# Designing a helical binder against the ribosome maturation factor RimM

The target is RimM, a bacterial protein that helps the small ribosomal subunit mature. The site considered here is mostly greasy: strand residues and nearby loops offer leucines, valines, a proline and two phenylalanines. Acidic residues sit around that surface, and parts of the strand backbone can still accept or donate hydrogen bonds. A binder therefore has to bury oily side chains snugly while also satisfying charge and backbone polarity. Structures and outcomes alike are computer predictions, taken from a model's own judgement of the interface; nothing here has been measured.

Target sequence: MSEEPSDSDELIAIGQVGKPRGIHGEAFLKPLTDFPERFESIRDVTVEDPEGNRSVMRVERVRTYGSRLAVKFRGMNTPEAVSRMRGNRLMVSFEELHPLPEDTYYVFEVVGLKVVTEAGDRIGEVVDVLTFPANDVYVVDRDGDELLLPAARDLIEVDLEAEQVIVKNLEGLF

Starting binder sequence: QDSLEYFRIVQKRLRELLRLIREGRPDARLPEALRELRALVVRNGGEDPHGRWLLALVEAFAPR

The two are predicted to dock like this:
Amino acid sequence: MSEEPSDSDELIAIGQVGKPRGIHGEAFLKPLTDFPERFESIRDVTVEDPEGNRSVMRVERVRTYGSRLAVKFRGMNTPEAVSRMRGNRLMVSFEELHPLPEDTYYVFEVVGLKVVTEAGDRIGEVVDVLTFPANDVYVVDRDGDELLLPAARDLIEVDLEAEQVIVKNLEGLF
Amino acid sequence: QDSLEYFRIVQKRLRELLRLIREGRPDARLPEALRELRALVVRNGGEDPHGRWLLALVEAFAPR
């Protein structure tokens, strides 16, 4: 009997609408994740109310006031309009998260992936990611031992769709 | 099997250095340890695919 695949989240909450700010329909935005860059590039976003009802809204802008963020939605032009959105959560798909620099991944994306050679031989499973200035280093559990792998573009490939890390040029070592 | 042996040596040494980094303690000998590891890899076939791989790993630990 096949189980449904884990749908470990088509949507992730990245922010929550707070109090109105000003008179033109802005509201303070409380970040819910460590993805602050995401807010500067958001255009369309799913908004979920406390009952779980969802609708897509267009973000006109996100702006900083002191240490706080404020969001402006298209069509929400008064404090009264946006006050009805207080408590609603901004949701994005995992694929729409603000991308890290090229060939960089969030730790949660990589931990748990199996590690294979180009020939498909299983090496182990990623259990940690260490960040260093030159390259990240993946810590791989291989039958109870730790194996350190450099996350260099020409030596490994992360394939999130296949849920694996492919290690190049290591056939025969394992 | 010589490839496996020096691979294990480099892995073990880097794990020791990593332990100090995780504990938040600067390792004043890190540059010297990295030079020693690099030399070990070069002597044992640094141009081979496995050697290139180990060199990339050693270089990831480089400060700055």
């Amino acid at each position: 009997m096949s189980e449904e695949p884990s749908d470990s989240d088509e949507l992730i909450a990245i922010g929550q609408v707070g109090k109105p700010r000003g008179i033109h329909g802005e509201a303070f935005l409380k970040p819910l994740t460590d993805f602050p860059e995401r807010f500067e590039s958001i255009r369309d976003v799913t908004v979920e109310d406390p009952e779980g009802n969802r609708s897509v809204m267009r973000v006109e802008r996100v702006r900083t006031y002191g240490s706080r963020l404020a969001v402006k939605f298209r069509g929400m032009n008064t404090p009264e309009a946006v006050s009805r959105m207080r408590g609603n959560r901004l949701m994005v798909s995992f694929e729409e998260l603000h991308p890290l620099p090229e060939d960089t991944y969030y730790v949660f994306e990589v931990v748990g992936l199996k590690v294979v050679t180009e020939a498909g031989d299983r090496i182990g499973e990623v259990v940690d990611v260490l960040t260093f200035p030159a390259n990240d280093v993946y810590v791989v559990d291989r039958d109870g031992d730790e194996l350190l792998l450099p996350a260099a573009r020409d030596l490994i490939e992360v394939d999130l769709e296949a849920e694996q890390v492919i290690v190049k040029n290591l056939e025969g070592l394992f | 099997q010589d490839s496996l042996e020096y691979f294990r040596i480099v892995q073990k040494r880097l794990r020791e250095l990593l332990r100090l980094i995780r504990e938040g303690r600067p390792d004043a000998r890190l540059p010297e340890a990295l030079r020693e590891l690099r030399a070990l890899v070069v002597r044992n076939g640094g141009e081979d695919p496995h050697g290139r791989w180990l060199l990339a790993l050693v270089e990831a630990f480089a400060p700055r």

The starting binder is a 64-residue bundle of three helices, and helices 1 and 3 face the target. On helix 1, binder residues L4, F7, Q11, R15, L18 and R22 run along the site from target residue L173 to D128. On helix 3, W53 sits among target residues L149, P150, L155, V167 and L170, while L57 and F61 extend the contact toward V137 and F132. Each variant below changes the running best, meaning the best design so far.

## W53I

W53I was evaluated for its effect on binding to the target, and the predicted call is favorable, by a plain margin. Position 53 is in the middle of helix 3's contact surface. W53 touches target residues L149, P150, L155, V167 and L170; I53 keeps P150, L155 and L170, and the neighboring binder residue R52 now packs against L155 as well. The smaller aliphatic side chain probably fits this greasy spot with less crowding. I53 is carried forward.

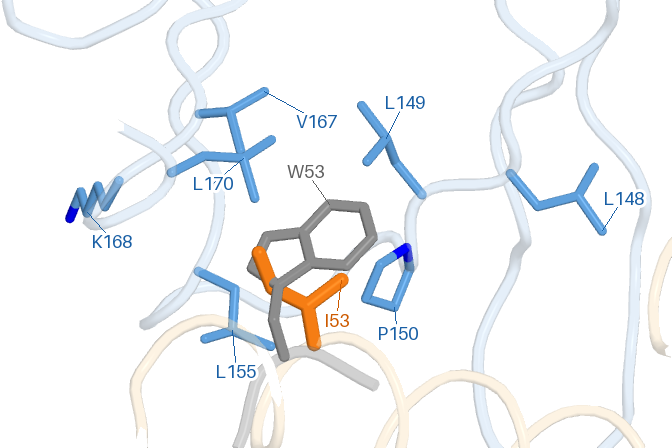
W53I on the binder, with the old side chain in gray, the new one in orange and target residues including P150, L155 and L170 in blue. Here and below, any dashes link polar atoms that lie close in one sampled model; the discussion ignores those that don't recur across predictions.

## R15E

Introducing R15E into the binder lowers its predicted affinity for the target, and by a large margin. In the running best, R15 on helix 1 hydrogen-bonds to the backbone of target residue E146 and packs along E146 and L148. E15 still rests on L148, but the hydrogen bond is gone and its negative charge lies close to that of E146. Repulsion between like charges is the likely reason. The running best keeps R15.

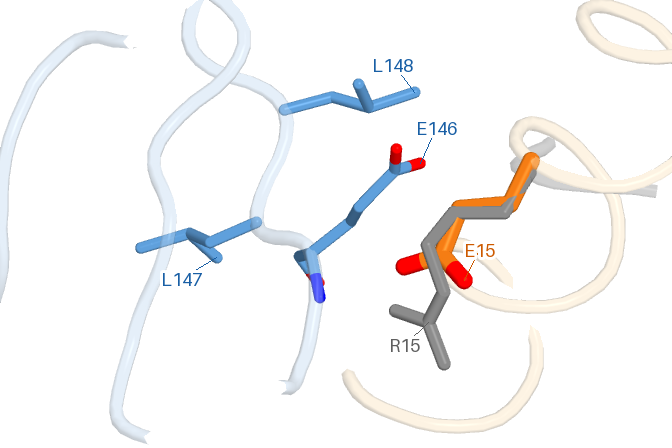
R15E, shown with target residues E146, L147 and L148.

## Q11L + R15E

The predicted verdict on Q11L + R15E is greatly reduced binding. Q11, one helical turn before R15, packs on target residues L147 and L148 and hydrogen-bonds to the backbone of L148. With both changes in place, the model no longer settles on a trustworthy arrangement, so the new contacts cannot be read. R15E is already very costly alone, and leucine cannot replace glutamine's side-chain hydrogen bond, but this variant does not show how much Q11L adds. Neither change is kept.

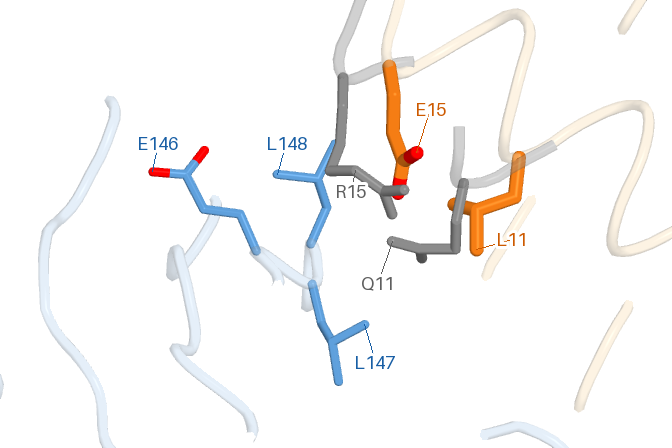
Q11L and R15E, shown with target residues E146, L147 and L148.

## L4Y + A60M

With the running best as the baseline, L4Y + A60M lowers predicted affinity for the target by a plain margin. Near the start of helix 1, Y4 packs on target residue L173 just as L4 does. Late in helix 3, A60 rests on N135, and the longer M60 adds V137 and P150. Elsewhere, binder residue L57 loses L149 and R64 loses P133. The bulk of M60 may push these neighbors aside, though the two changes were not separated. Both are dropped.

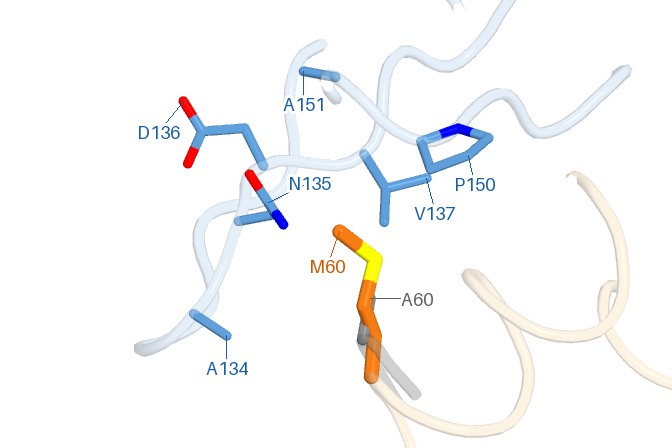
A60M, shown with target residues including N135, V137 and P150.

## L14F + I53M

The L14F + I53M variant's binding to the target is predicted to underperform the running best by a large margin. L14, on helix 1, only grazes target residue L148, and F14 does the same. M53 holds on to P150 and L170 and gains L149, but gives up L155. Binder residue R52 also leaves L155, and L57 leaves L149. Methionine is oily enough for the site, so its different shape may be what fits poorly; the pairing with L14F leaves that open. The running best keeps L14 and I53.

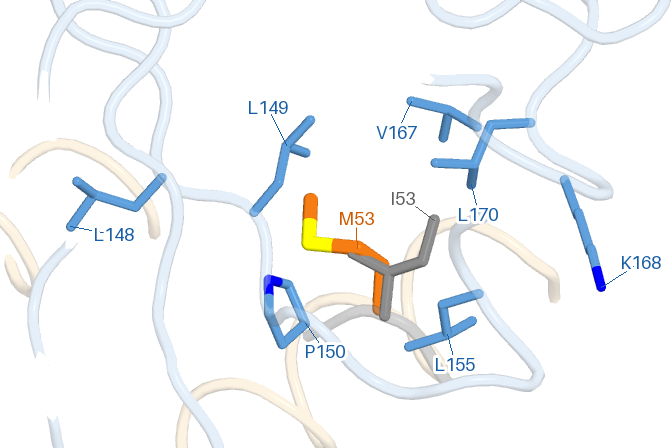
I53M, shown with target residues including L149, P150, L155 and L170.

## H50Y + I53L

H50Y + I53L was evaluated for its effect on binding to the target, and the predicted call is unfavorable, by a plain margin. Both positions are on helix 3. H50 packs on target residues L170 and L173; Y50 keeps both and adds a hydrogen bond to the backbone of E171. L53 touches the same P150, L155 and L170 as I53. The one listed loss is R52's contact with L155. These contacts do not account well for the drop, and the variant cannot say which change is responsible. H50 and I53 stay.

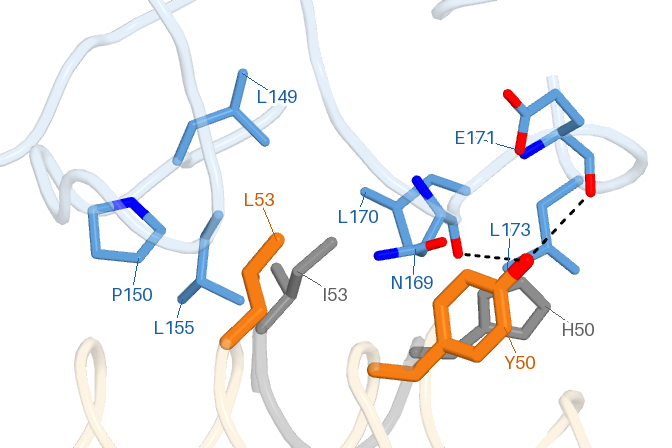
H50Y and I53L, shown with target residues including L155, L170, E171 and L173.

## I53R

Introducing I53R into the binder lowers its predicted affinity for the target, and by a large margin. I53 is surrounded by P150, L155 and L170 on the target, all of them nonpolar. With arginine there, the model finds no binding arrangement it trusts. Burying a positive charge among oily side chains is costly, which probably explains the result. I53 remains in the running best.

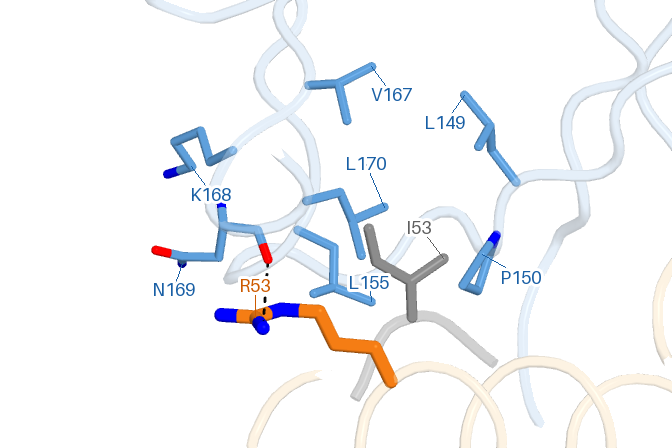
I53R, shown with target residues including P150, L155 and L170.

## R64K

The predicted verdict on R64K is unchanged binding. Position 64 is the binder's last residue, in the loop after helix 3. R64 packs on target residue P133, and so does K64. Both side chains are long and positively charged, so the swap presumably alters little. The running best keeps R64.

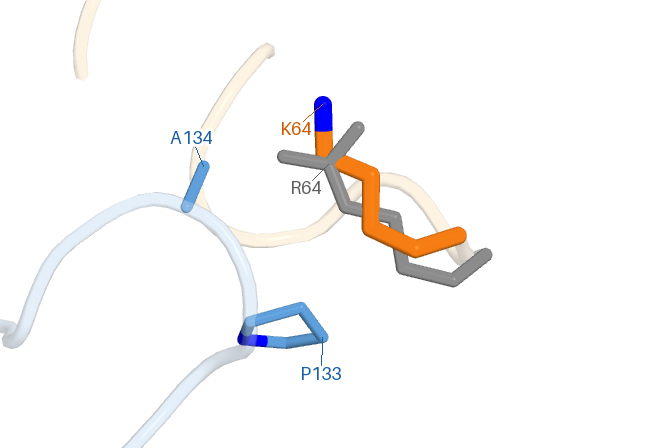
R64K, shown with target residues P133 and A134.

## H50A + P63N

With the running best as the baseline, H50A + P63N raises predicted affinity for the target by a plain margin. On helix 3, A50 keeps H50's contact with target residue L173 but loses L170. Near the end of that helix, P63 has no steady contact, while N63 lightly touches P133 and A134. Next door, binder residue R64 moves from P133 to F132. Contact is traded rather than clearly gained, so the contacts do not explain the improvement, nor can it be assigned to either change. A50 and N63 are both carried forward.

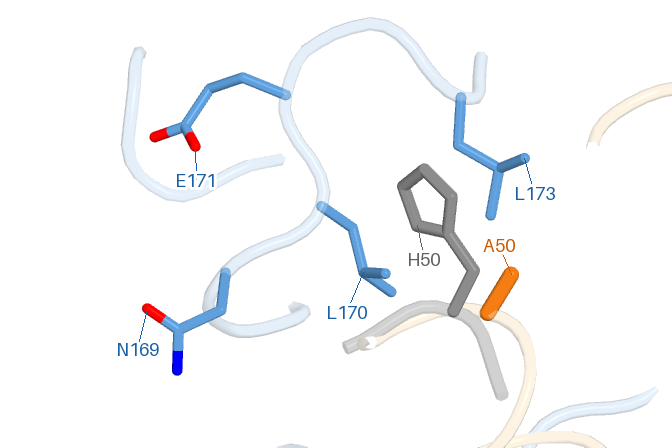
H50A, shown with target residues N169, L170, E171 and L173.

## K12A + R64Q

The K12A + R64Q variant's binding to the target is predicted to parallel the running best. K12, on helix 1, has no steady contact with the target, and neither does A12. R64 packs on target residue F132, and Q64 still does. Glutamine is polar but uncharged, so a positive charge at position 64 does not seem essential. The running best stays as it was.

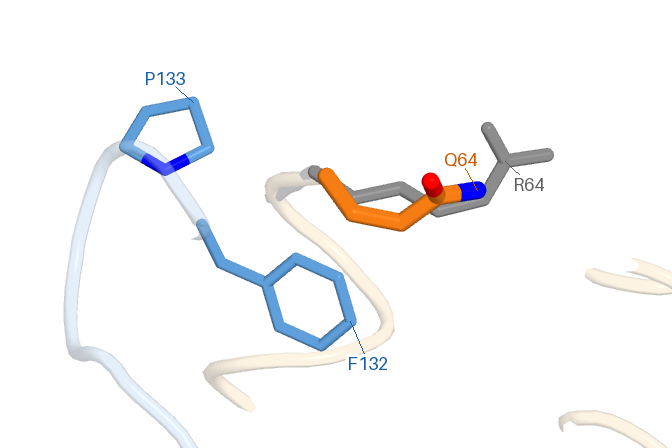
R64Q, shown with target residues F132 and P133.

## N44R + L57I

N44R + L57I was evaluated for its effect on binding to the target, and the predicted call is favorable, by a plain margin. Position 44, on helix 2, has no steady target contact before or after. On helix 3, L57 packs on V137, L148, L149 and P150, whereas I57 concentrates on L148 and P150. Binder residue L18 gains L148, while P49 loses L170 and A50 loses L173. With fewer contacts overall, the reason is not visible here, and the two changes share the credit undivided. R44 and I57 are carried forward.

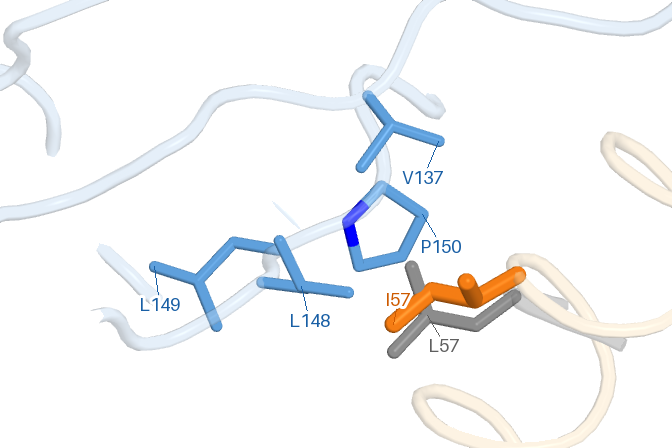
L57I, shown with target residues V137, L148, L149 and P150.

## I53Y + A56F

Introducing I53Y + A56F into the binder lowers its predicted affinity for the target, and by a large margin. On helix 3, I53 packs on target residues P150, L155 and L170, and A56 rests on P150. With two aromatic rings in their place, the model gives no dependable arrangement. Too much bulk on one face of the helix is a plausible cause, although the variant does not separate the two changes. I53 and A56 stay.

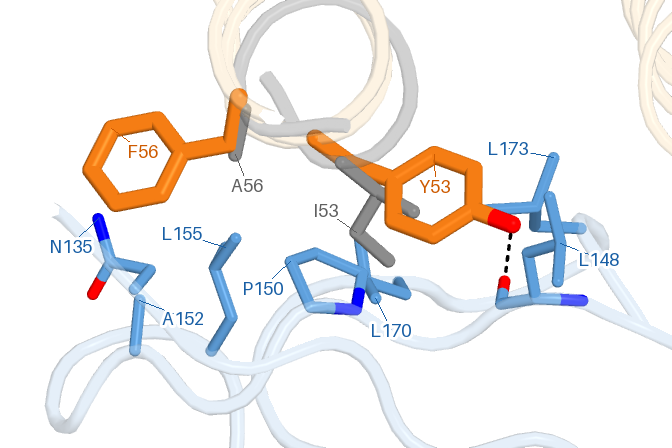
I53Y and A56F, shown with target residues including P150, L155 and L170.

## S3M

The predicted verdict on S3M is unchanged binding. S3, at the start of helix 1, just brushes target residue L173, and M3 does no more. The added oily surface finds little to cover, which fits the flat result. The running best keeps S3.

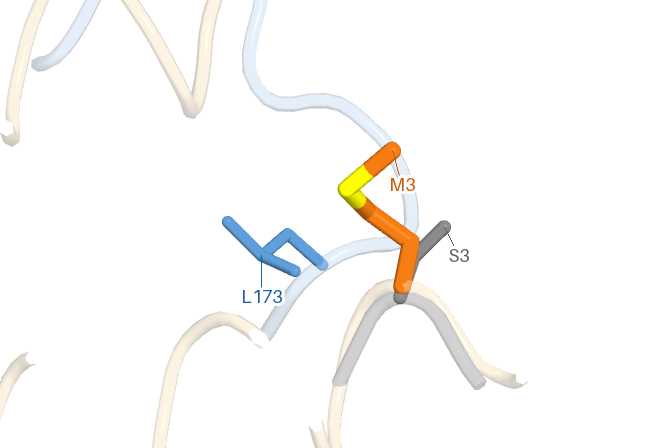
S3M, shown with target residue L173.

## R8E + R52Q

With the running best as the baseline, R8E + R52Q keeps predicted affinity for the target about level. On helix 1, R8 has no steady contact; E8 forms a salt bridge with target residue R142 but also sits near the like charge of D145. On helix 3, R52 has a salt bridge with D154 and packs on L155; Q52 keeps only the packing. Binder residue R15 gains a salt bridge with D145. Charge interactions gained and lost may roughly cancel. Neither change is kept.

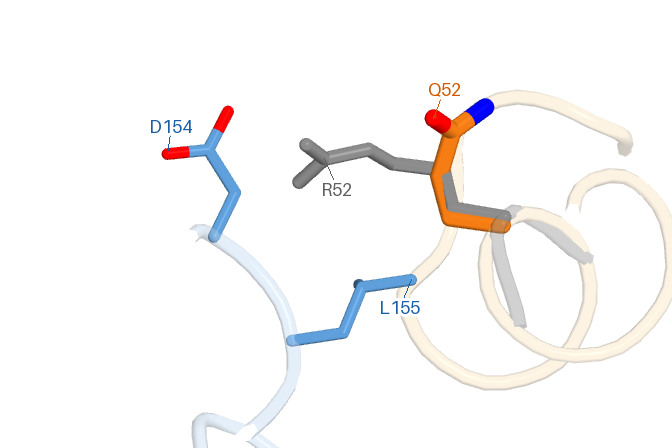
R52Q, shown with target residues D154 and L155.

## I53W

The I53W variant's binding to the target is predicted to underperform the running best by a large margin. This puts back the starting design's tryptophan, now among the changes carried forward since. W53 packs on P150, L155, L170 and L173 and hydrogen-bonds to the backbone of L148. Yet on helix 1, L4 loses L173, and F7 trades L147 and F174 for G172. The large ring system probably disturbs the neighboring contacts more than its own contacts repay. I53 stays.

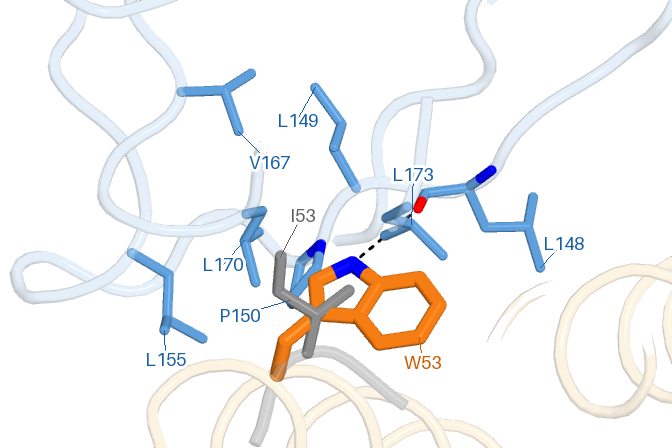
I53W, shown with target residues including L148, P150, L155, L170 and L173.

## S3M + R8E

S3M + R8E was evaluated for its effect on binding to the target, and the predicted call is neutral. M3 still only skims target residue L173. E8 again pairs with R142 while lying near the like charge of D145. Binder residue R15 gains a salt bridge with D145 but comes close to the positive R142, and P49 gains L170. Favorable and unfavorable charge contacts may offset each other at this edge. The running best is unchanged.

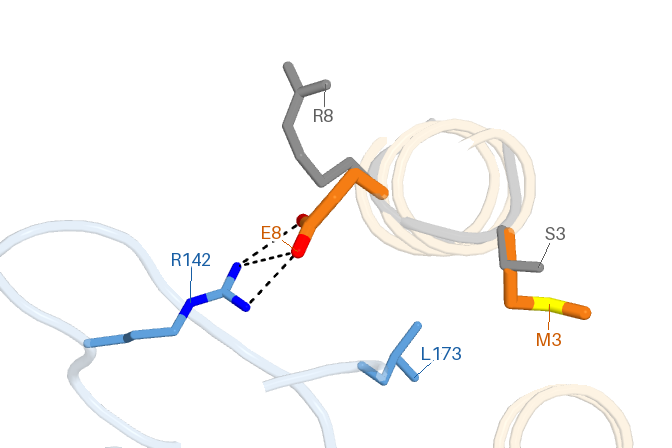
S3M and R8E, shown with target residues R142 and L173.

## I53Y + N63R

Introducing I53Y + N63R into the binder lowers its predicted affinity for the target, and by a large margin. Y53 hydrogen-bonds to the backbone of target residue L148 and packs on L149, P150, L170 and F174, but it loses L155. At the end of helix 3, R63 touches P133 and A134 only lightly, much as N63 touches P133. A bulky, partly polar ring may suit this nonpolar spot poorly, though N63R could also contribute. I53 and N63 stay.

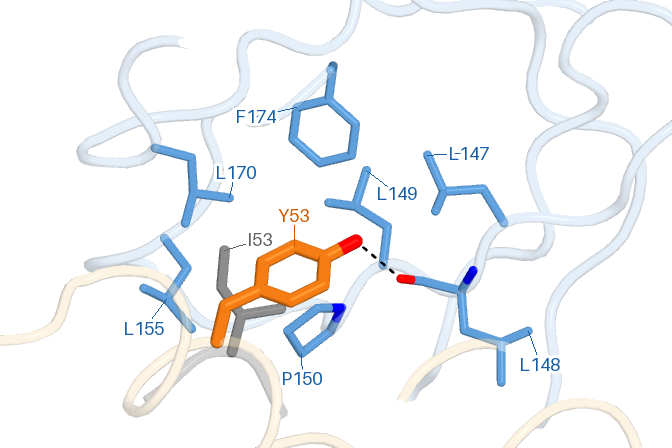
I53Y, with the old binder laid onto the new pose and target residues including L148, P150, L155 and F174.

## L4E

The predicted verdict on L4E is unchanged binding. L4 packs on target residue L173, while E4 merely grazes L173 and F174. On helix 3, A50 picks up contact with L173, which may compensate in part. Even a swap from oily to charged is tolerated at this end of helix 1. The running best keeps L4.

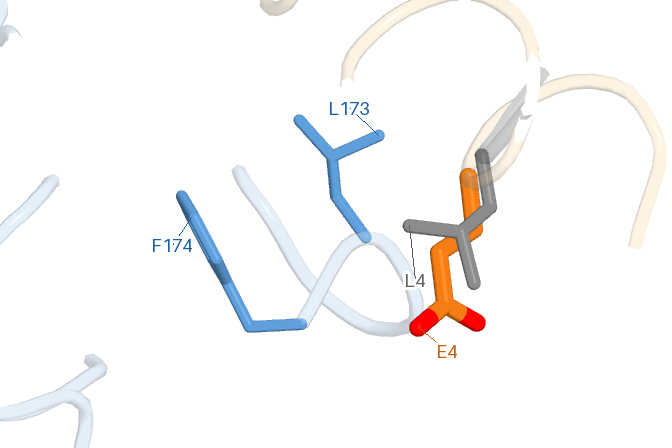
L4E, shown with target residues L173 and F174.

## F61W

With the running best as the baseline, F61W lowers predicted affinity for the target by a large margin. Late in helix 3, both F61 and W61 pack on target residue F132, but the whole binder shifts. L18 moves from L130 to F132, L4 loses L173, and R52 loses its salt bridge with D154. Tryptophan's extra size probably forces the shift. F61 stays.

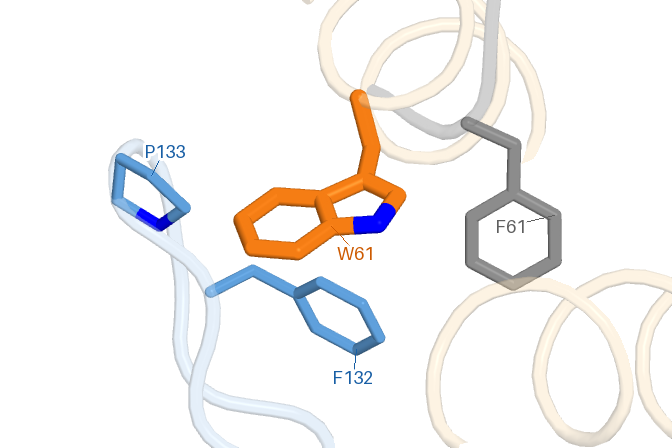
F61W, with the old binder laid onto the new pose and target residues F132 and P133.

## The best design

The overall best carries W53I, H50A, P63N, N44R and L57I, and its predicted binding is far better than the starting design's. The model is confident in its interface.

Final binder sequence: QDSLEYFRIVQKRLRELLRLIREGRPDARLPEALRELRALVVRRGGEDPAGRILLAIVEAFANR

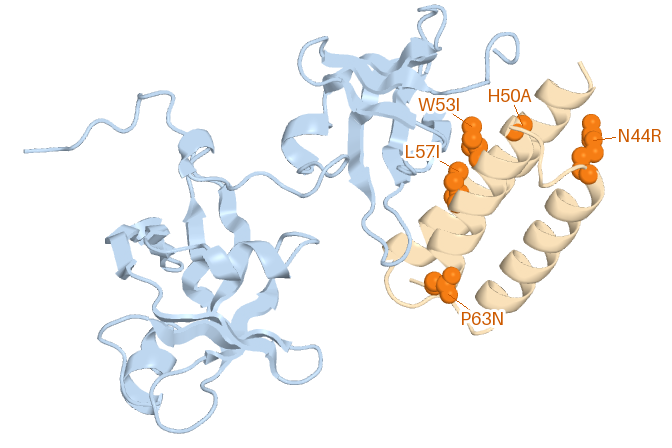
The whole final complex, with the target in pale blue, the binder in pale orange and the side chains that differ from the start as orange spheres.

## What this target wants from a binder

The predictions favor a compact, oily helix 3. Position 53 is the most demanding: isoleucine is preferred over tryptophan and arginine in direct swaps, and the variants carrying methionine, leucine or tyrosine there also fall short, though each has a second change. The spot beside target residues P150, L155 and L170 seems to want a mid-sized aliphatic side chain, neither charged nor aromatic. Position 61 wants phenylalanine against F132, with tryptophan too large.

Isoleucine at 57 and alanine at 50 appear in improved designs, but each arrived with a partner, so their individual value is unproven. Bulk at 56 and 60 appears only in weaker variants, also alongside other changes, which makes it a caution rather than a rule.

On helix 1, position 15 needs arginine, or at least not a negative charge, beside E146. Q11 also reaches the strand backbone, but its worth was never isolated. F7, L18 and R22 make sensible contacts, with R22 pairing with D128, yet none was varied.

The edges are forgiving. Positions 3 and 4 accept quite different side chains, and position 64 tolerates lysine, and glutamine too when paired with K12A. The predictions therefore favor spending design effort on the fit at 53 and 61 and the charge at 15, and judging a side chain by how well it fits, not by how many residues it touches.